# Mutating an antibody Fv against a RelE/ParE family toxin

The target is a type II toxin-antitoxin system RelE/ParE family toxin from Bacillota.

Target sequence: MLFVIEYYTENGICPVFDFIKDQSPKEQAKILREIDLLEEFGLSLGLPHIKKIQGYEDLWELRIKHSSNNFRIFYFCYTGGRFVLLHGIRKTTGKTPSKDLKIADKRRIKYLERSD

Starting Fv, numbered sequentially along each chain: VH: EVQLVESGGGLVQPGGSLRLSCAASGFTLSNKLMNWVRQAPGKGLEWVGEIISIGDSWTTHYAESVKGRFTISRDDSKNSLYLQMNSLKTEDTAVYYCARLALPGGVVPDDDTKYKPWGQGTTVTVSS VL: DIVMTQTPLSLSVTPGQPASISCKSSQSDDDDDDNDDLNWVLQKPGQSPQRLIYEVSNRYSGVPDRFSGSGSGTDFTLKISRVEAEDVGVYYCMQLDLPTTFGQGTKLEIK

Predicted structure:
Amino acid sequence: MLFVIEYYTENGICPVFDFIKDQSPKEQAKILREIDLLEEFGLSLGLPHIKKIQGYEDLWELRIKHSSNNFRIFYFCYTGGRFVLLHGIRKTTGKTPSKDLKIADKRRIKYLERSD
Amino acid sequence: EVQLVESGGGLVQPGGSLRLSCAASGFTLSNKLMNWVRQAPGKGLEWVGEIISIGDSWTTHYAESVKGRFTISRDDSKNSLYLQMNSLKTEDTAVYYCARLALPGGVVPDDDTKYKPWGQGTTVTVSS
Amino acid sequence: DIVMTQTPLSLSVTPGQPASISCKSSQSDDDDDDNDDLNWVLQKPGQSPQRLIYEVSNRYSGVPDRFSGSGSGTDFTLKISRVEAEDVGVYYCMQLDLPTTFGQGTKLEIK
Repeated sequence: MLFVIEYYTENGICPVFDFIKDQSPKEQAKILREIDLLEEFGLSLGLPHIKKIQGYEDLWELRIKHSSNNFRIFYFCYTGGRFVLLHGIRKTTGKTPSKDLKIADKRRIKYLERSD
Repeated sequence: EVQLVESGGGLVQPGGSLRLSCAASGFTLSNKLMNWVRQAPGKGLEWVGEIISIGDSWTTHYAESVKGRFTISRDDSKNSLYLQMNSLKTEDTAVYYCARLALPGGVVPDDDTKYKPWGQGTTVTVSS
Repeated sequence: DIVMTQTPLSLSVTPGQPASISCKSSQSDDDDDDNDDLNWVLQKPGQSPQRLIYEVSNRYSGVPDRFSGSGSGTDFTLKISRVEAEDVGVYYCMQLDLPTTFGQGTKLEIK
């Protein structure tokens, strides 16, 4: 059974689509293949593909690597087996900036408020 | 259940054209990476090309052997992929598959029969 | 383009015995040094290809645990710990970085 992948959209803008479109064709393909794995396996993918974000109630990262480049797509688990993709980043070095985690969490909260 | 069904194969003369179709059910083609793969009689698998779909736009990439002659497109209203093959050569004779190459099988142990990331194939024969 | 070279191209195995298939890629340097998009598929006689292994070593759902994948860099291996009759067919490695390329195939037969 496939899970449902939803791309967060606000005011006609989908930030994760814009993020993916900014990457090279090889990188786009790798990102979409990893999203396919999330669609099939959900949270049973485990490390190294996904990681729960500490300090947030229900925030997860999908981890994508292509060559020396690292990407993260932040998402959360909504009801009905639905993963909502919130925010994407290209990691250069070091830790994920807290501002990107806050952006993802703010979108999660907005999504929950609109779905009620 | 997830299915991919290819159609449109047949016999065609060298220099001719054919359009293959791939109808998807159980998932939508938007925001997916989809592929065409072929297998000449008695030979191995050969990648033909891919379509990378992001939102309402897509890009395509092709094997050098077919570039300039083959075109991949999709129709979201029919949830279908197409492979337009022009200037066909005898070496294009093959069974053609559409596929989601990276998508795993079903989540339940016996779901493989209900979830088929490769279609059954459609045969193209190019001969005089 | 990355060329994938499989060895052997044909393999005849007594039931219950192990089998091992090698896959070598022509490049580790230009695009993806890890080549972590290395997959294995099986095409049984008269059937469409079916998936076995994704990302070097991960079994797809429903694939028996007698199948295992390993490798890194340019060298990858599929092992079957104890071959059974239903394992006959042609095994392909494939790498999914653009452009996707397949090995030549390894035909597995039962003695």

All structures and binding outcomes here are computed predictions, not measurements.

## Round 1

Q: Would heavy p.Ile52Trp tighten or loosen the grip on the target?

A: Loosen it greatly, the model predicts. In the parent (the best design so far), this CDR-H2 isoleucine grazes target Pro25, Gln28, Ala29 and Leu32. With tryptophan, no reliable binding arrangement emerges, perhaps because the rings are too bulky for that space.

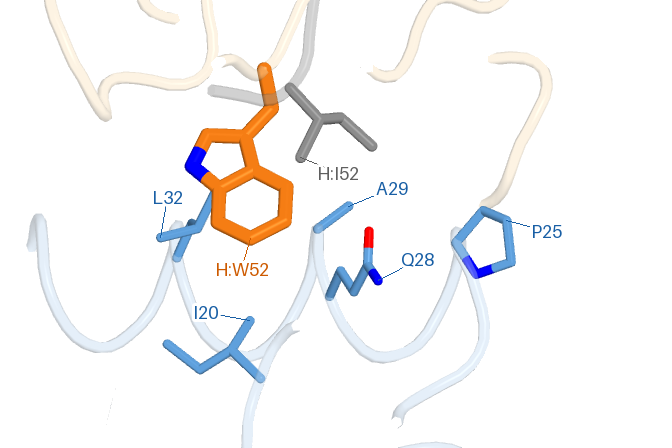
Heavy p.Ile52Trp overlaid on the parent's pose, with the old side chain gray, the new one orange, and target residues including Gln28, Ala29 and Leu32 blue. Throughout, dashed lines are the polar contacts of just the one model drawn; some don't hold up in repeat predictions, and the text doesn't count them.

## Round 2

Q: Relative to the parent, would heavy p.Ile52Leu with light p.Asp32Glu be expected to raise or lower binding?

A: Lower it, most likely. Heavy Leu52 rests against target Gln28, Ala29 and Leu32, but heavy Leu33 loses its contact with target Leu32. In CDR-L1, Glu32 gives up a faint touch on target Ser67. Either mutation could be responsible, and neither is kept.

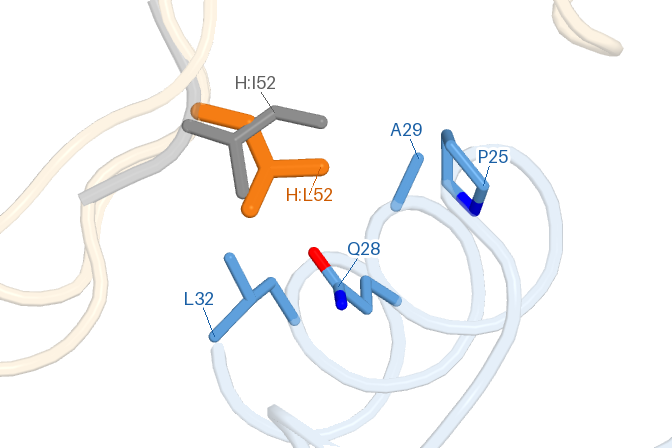
Heavy p.Ile52Leu with target Pro25, Gln28, Ala29 and Leu32.

## Round 3

Q: Does a variant with heavy p.Lys32Asn, p.Pro104Arg and p.Gly106Glu plus light p.Asp32Gln bind less or more avidly than the parent?

A: Less avidly, by prediction. In CDR-H3, Arg104 retains proline's packing against target Leu37 and Phe41 and adds hydrogen bonds to Glu40 and His49. The other mutated positions change their contacts little. However, heavy Leu33 loses target Leu32, light Tyr54 loses target Leu37, and light Glu55 loses its salt bridge to target Lys30. These losses may outweigh the new bonds.

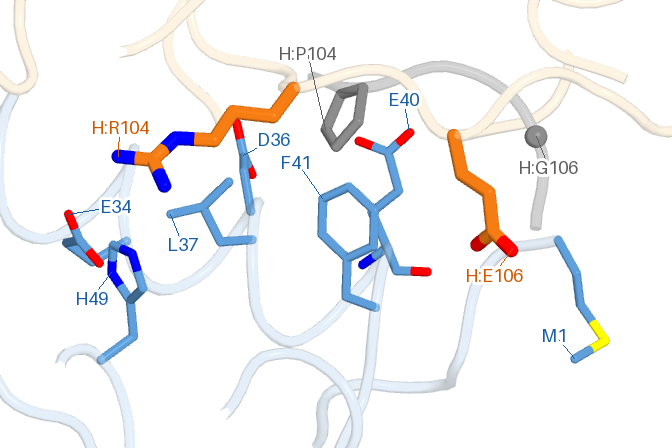
Heavy p.Pro104Arg and p.Gly106Glu with target Leu37, Glu40, Phe41 and His49.

## Round 4

Q: What's the binding verdict on heavy p.Gly55Gln with p.Ser57Arg?

A: Unfavorable: much weaker predicted binding. In the parent's CDR-H2, Gly55 brushes target Phe17 and Ser57 brushes target Lys21. The variant cannot be placed with confidence. Losing glycine may strain the loop, and arginine may repel the target lysine.

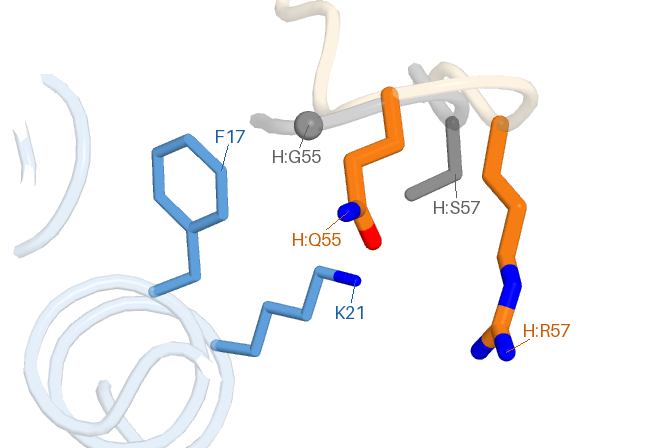
Heavy p.Gly55Gln and p.Ser57Arg overlaid on the parent's pose, with target Phe17 and Lys21.

## Round 5

Q: Is heavy p.Ile54Arg worth pursuing for binding?

A: No, it is predicted to bind far worse. Ile54 in CDR-H2 nestles among target Phe17, Ile20, Lys21 and Gln28, whereas the arginine variant finds no dependable fit. This largely hydrophobic patch probably accommodates a long, charged side chain poorly.

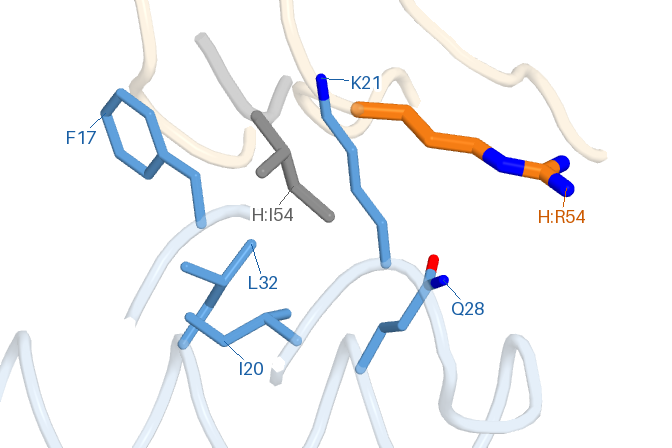
Heavy p.Ile54Arg overlaid on the parent's pose, with target Phe17, Ile20, Lys21 and Gln28.

## Round 6

Q: Up, down, or flat: how do heavy p.Ile52Leu, p.Ile54Val and p.Pro104Phe plus light p.Leu98Ile affect binding?

A: Down, steeply, in the prediction. Besides both CDR-H2 isoleucines tested earlier, this alters heavy Pro104, against target Leu37, Glu40 and Phe41, and CDR-L3 Leu98, against target Pro25 and Lys26. No trustworthy complex results. Every replacement is hydrophobic, which suggests that shape matters too. The starting design remains the parent.

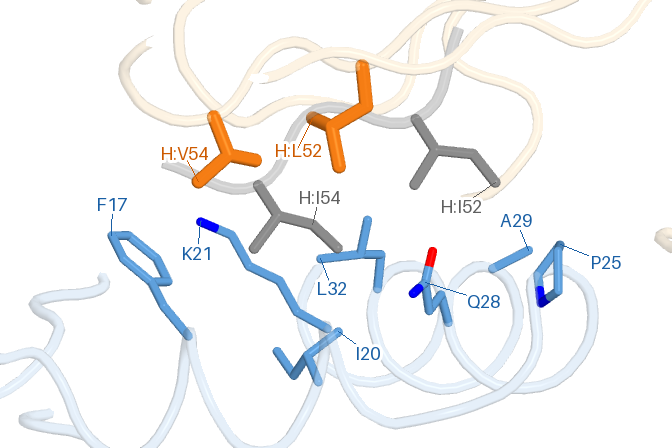
Heavy p.Ile54Val and p.Ile52Leu overlaid on the parent's pose, with target Phe17, Ile20, Gln28 and Ala29.

## Round 7

Q: Would heavy p.Ala102Ser with light p.Tyr60Phe tighten or loosen the grip?

A: Tighten it, the model predicts, and this becomes the parent. Ser102 in CDR-H3 keeps alanine's contact with target Arg33 and adds a hydrogen bond to target Asp36, a natural partner for a hydroxyl. In CDR-L2, Phe60 grazes target Phe41, where tyrosine had no lasting contact. The hydrogen bond is a plausible cause, though serine is not tested alone.

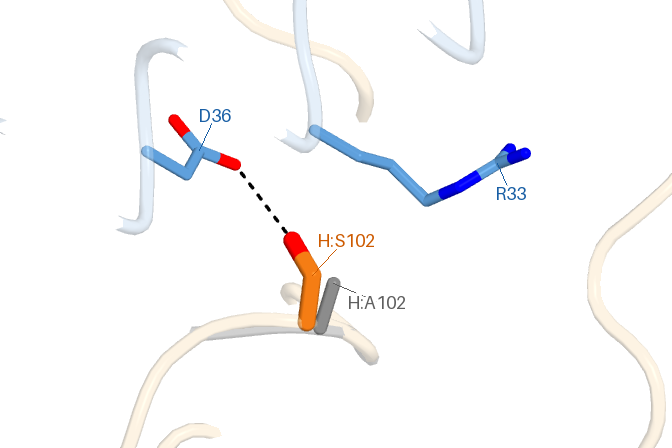
Heavy p.Ala102Ser with target Arg33 and Asp36.

## Round 8

Q: Relative to the parent, would light p.Asp37Glu be expected to raise or lower binding?

A: Raise it, most likely, and the mutation is carried forward. This CDR-L1 residue keeps its salt bridges to target Lys30 and Arg33, and now lies against Arg33 as well as Lys30. The extra reach seems to outweigh its proximity to the like-charged target Glu34 and the loss of light Glu55's bridge to target Lys30.

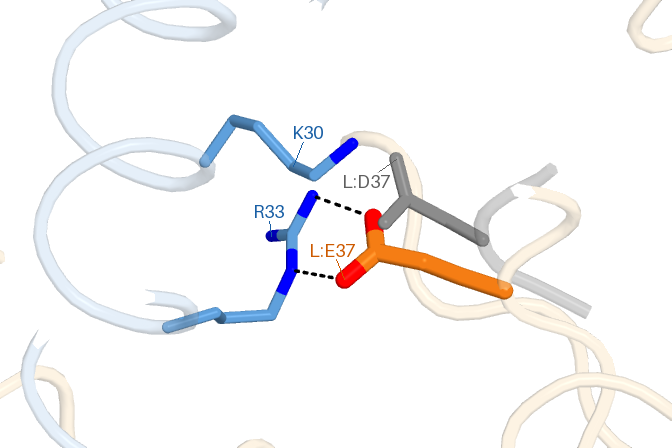
Light p.Asp37Glu with target Lys30 and Arg33.

## Round 9

Q: Does a variant with heavy p.Lys32Pro and light p.Leu98Ile bind less or more avidly than the parent?

A: Far less avidly, as modelled. In the parent, CDR-H1 Lys32 skims target Leu32, Asp36 and Glu39, while light Leu98 holds target Lys26 through packing and a backbone hydrogen bond. The variant's placement is uncertain. Proline may distort its loop, or isoleucine's branching near the backbone may fit poorly.

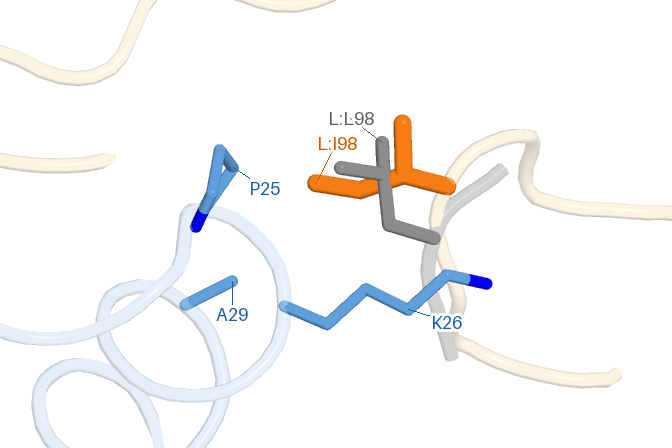
Light p.Leu98Ile with target Pro25, Lys26 and Ala29.

## Round 10

Q: What's the binding verdict on heavy p.Gly55Val?

A: Unfavorable: much weaker computed binding. Valine presses against target Phe17, which glycine only brushed. Light Asp36 gains a salt bridge to target Lys30, while heavy His61 loses target Pro25. These contacts hardly explain so large a drop. Together with round 4, it suggests that CDR-H2 needs glycine's small size or backbone freedom here.

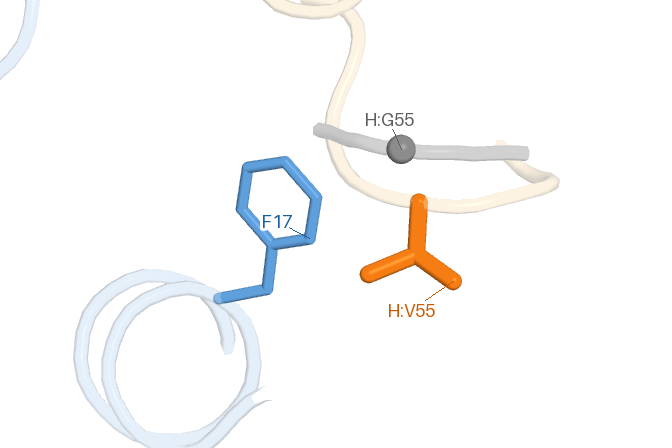
Heavy p.Gly55Val with target Phe17.

## Round 11

Q: Is light p.Asp31Lys with p.Glu37Phe worth pursuing for binding?

A: No, it is expected to bind far worse. In CDR-L1, Lys31 sits more firmly against target Ser67 than aspartate did. Light Phe37 still lies against target Lys30 and Arg33 but cannot form glutamate's salt bridges. Lost charge pairing is the likeliest cause, although the lysine may contribute.

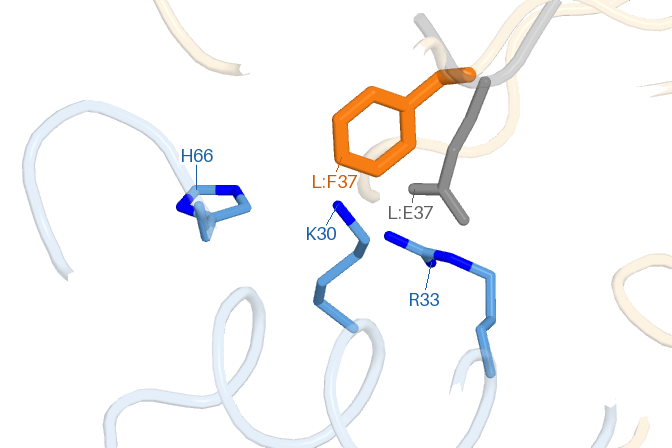
Light p.Glu37Phe with target Lys30, Arg33 and His66.

## Round 12

Q: Up, down, or flat: how do heavy p.Leu103Gly, p.Pro104Gly and p.Val107Tyr plus light p.Asp32Asn affect binding?

A: Up, by prediction, and all four enter the parent. In CDR-H3, Gly103 gives up leucine's packing against target Asp36 and Glu40. Heavy Pro104 has no stable contact by this stage, whereas Gly104 makes a backbone hydrogen bond to target Glu40. Heavy position 107 has no lasting contact before or after.

Light Asn32 bonds to the backbone of target Ser67, which aspartate did not. Heavy Ser102 switches its hydrogen bond from target Asp36 to the Arg33 backbone, and heavy His61 loses target Pro25. The glycines may let CDR-H3 settle more comfortably, but no single mutation can take the credit.

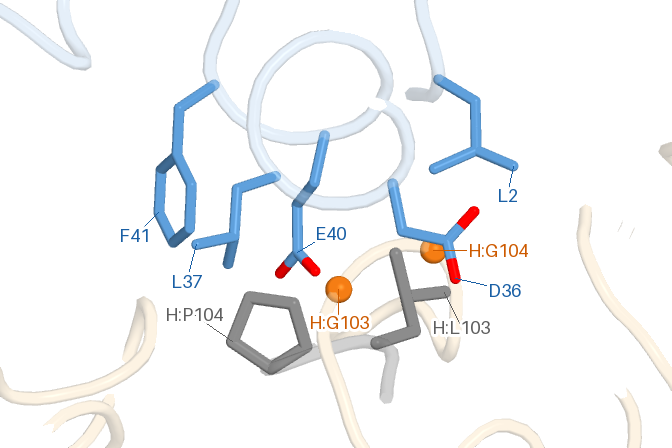
Heavy p.Leu103Gly and p.Pro104Gly with target Asp36, Leu37, Glu40 and Phe41.

## Round 13

Q: Would light p.Asp36Ile tighten or loosen the grip?

A: Neither, the model suggests, so the parent stays. This CDR-L1 position loses its salt bridge to target Lys30, and isoleucine finds no steady partner. Light Glu37 picks up a bridge to that lysine and light Asp34 forms one with target Lys65, so neighboring acids may compensate.

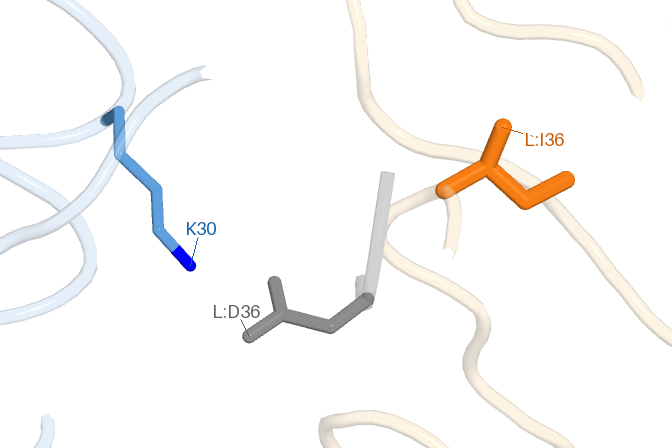
Light p.Asp36Ile with target Lys30.

## Round 14

Q: Relative to the parent, would light p.Phe60Tyr be expected to raise or lower binding?

A: Neither; predicted binding is about the same, and phenylalanine stays. Both rings rest against target Phe41, so the hydroxyl appears unimportant. This reversal points to heavy Ser102 as the useful change in round 7, although the surrounding design now differs.

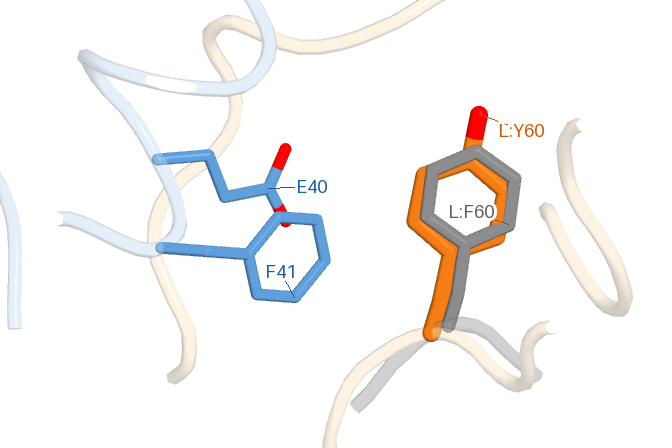
Light p.Phe60Tyr with target Glu40 and Phe41.

## Round 15

Q: Does a variant with heavy p.Thr59Asn, p.Gly103Lys and p.Gly104Arg plus light p.Asp36Met bind less or more avidly than the parent?

A: Far less avidly, the model predicts. Heavy Lys103 replaces glycine's faint contacts with a salt bridge to target Glu39, but heavy Arg104 loses the backbone bond to target Glu40. Heavy Ser102 switches back to target Asp36, and light Met36 cannot bridge to target Lys30. CDR-H2 position 59 still only grazes target Gln28, while heavy His61 and light Leu98 regain target Pro25.

Since light Asp36 appeared dispensable in round 13, suspicion falls on replacing the glycines, though that change is not isolated.

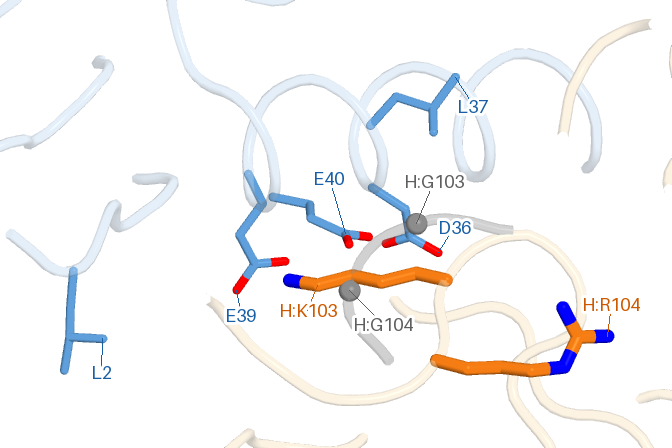
Heavy p.Gly103Lys and p.Gly104Arg with target Asp36, Glu39 and Glu40.

## What this target wants from a binder

The best design comes from round 12, with a confidently modelled interface and far better predicted binding than the start. It carries heavy p.Ala102Ser, p.Leu103Gly, p.Pro104Gly and p.Val107Tyr, plus light p.Asp32Asn, p.Asp37Glu and p.Tyr60Phe.

Final Fv: VH: EVQLVESGGGLVQPGGSLRLSCAASGFTLSNKLMNWVRQAPGKGLEWVGEIISIGDSWTTHYAESVKGRFTISRDDSKNSLYLQMNSLKTEDTAVYYCARLSGGGGYVPDDDTKYKPWGQGTTVTVSS VL: DIVMTQTPLSLSVTPGQPASISCKSSQSDDDNDDNDELNWVLQKPGQSPQRLIYEVSNRFSGVPDRFSGSGSGTDFTLKISRVEAEDVGVYYCMQLDLPTTFGQGTKLEIK

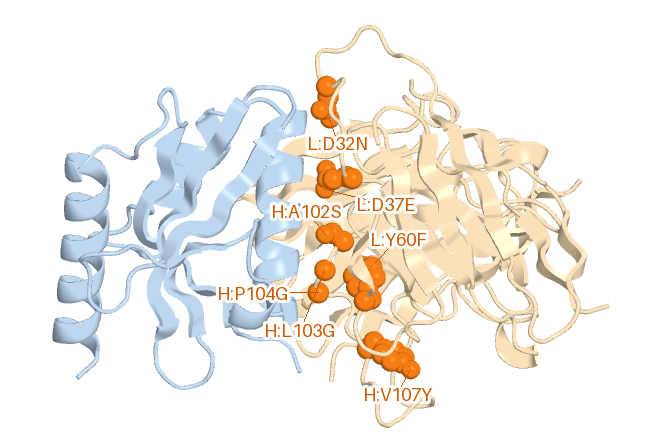
The final complex, with the target pale blue, the binder pale orange, and side chains that differ from the start as orange spheres.

Against the target's helical surface from Phe17 to Leu32, the predictions favor keeping CDR-H2 intact, with isoleucine at heavy 52 and 54 and glycine at 55. Target Lys30 and Arg33 favor an acid at light 37, with glutamate preferred over aspartate. Along target Arg33 to Glu40, the favored combination is a small hydrogen-bonding residue at heavy 102 and glycines at 103 and 104. Target Phe41 accepts either phenylalanine or tyrosine at light 60.

Other modelled contacts persist from start to finish without being tested by mutation. Heavy Arg100 pairs with target Asp36 and Glu39, light Tyr54 covers target Leu37 and Phe41, and light Leu96 and Asp97 hold target Arg33 and His66, respectively.

The predictions disfavor added bulk at heavy 52 or 55 and arginine at heavy 54. With less certainty, because other mutations came along, they also disfavor phenylalanine at light 37, isoleucine at light 98, and long basic side chains at heavy 103 and 104, despite the acidic target residues nearby.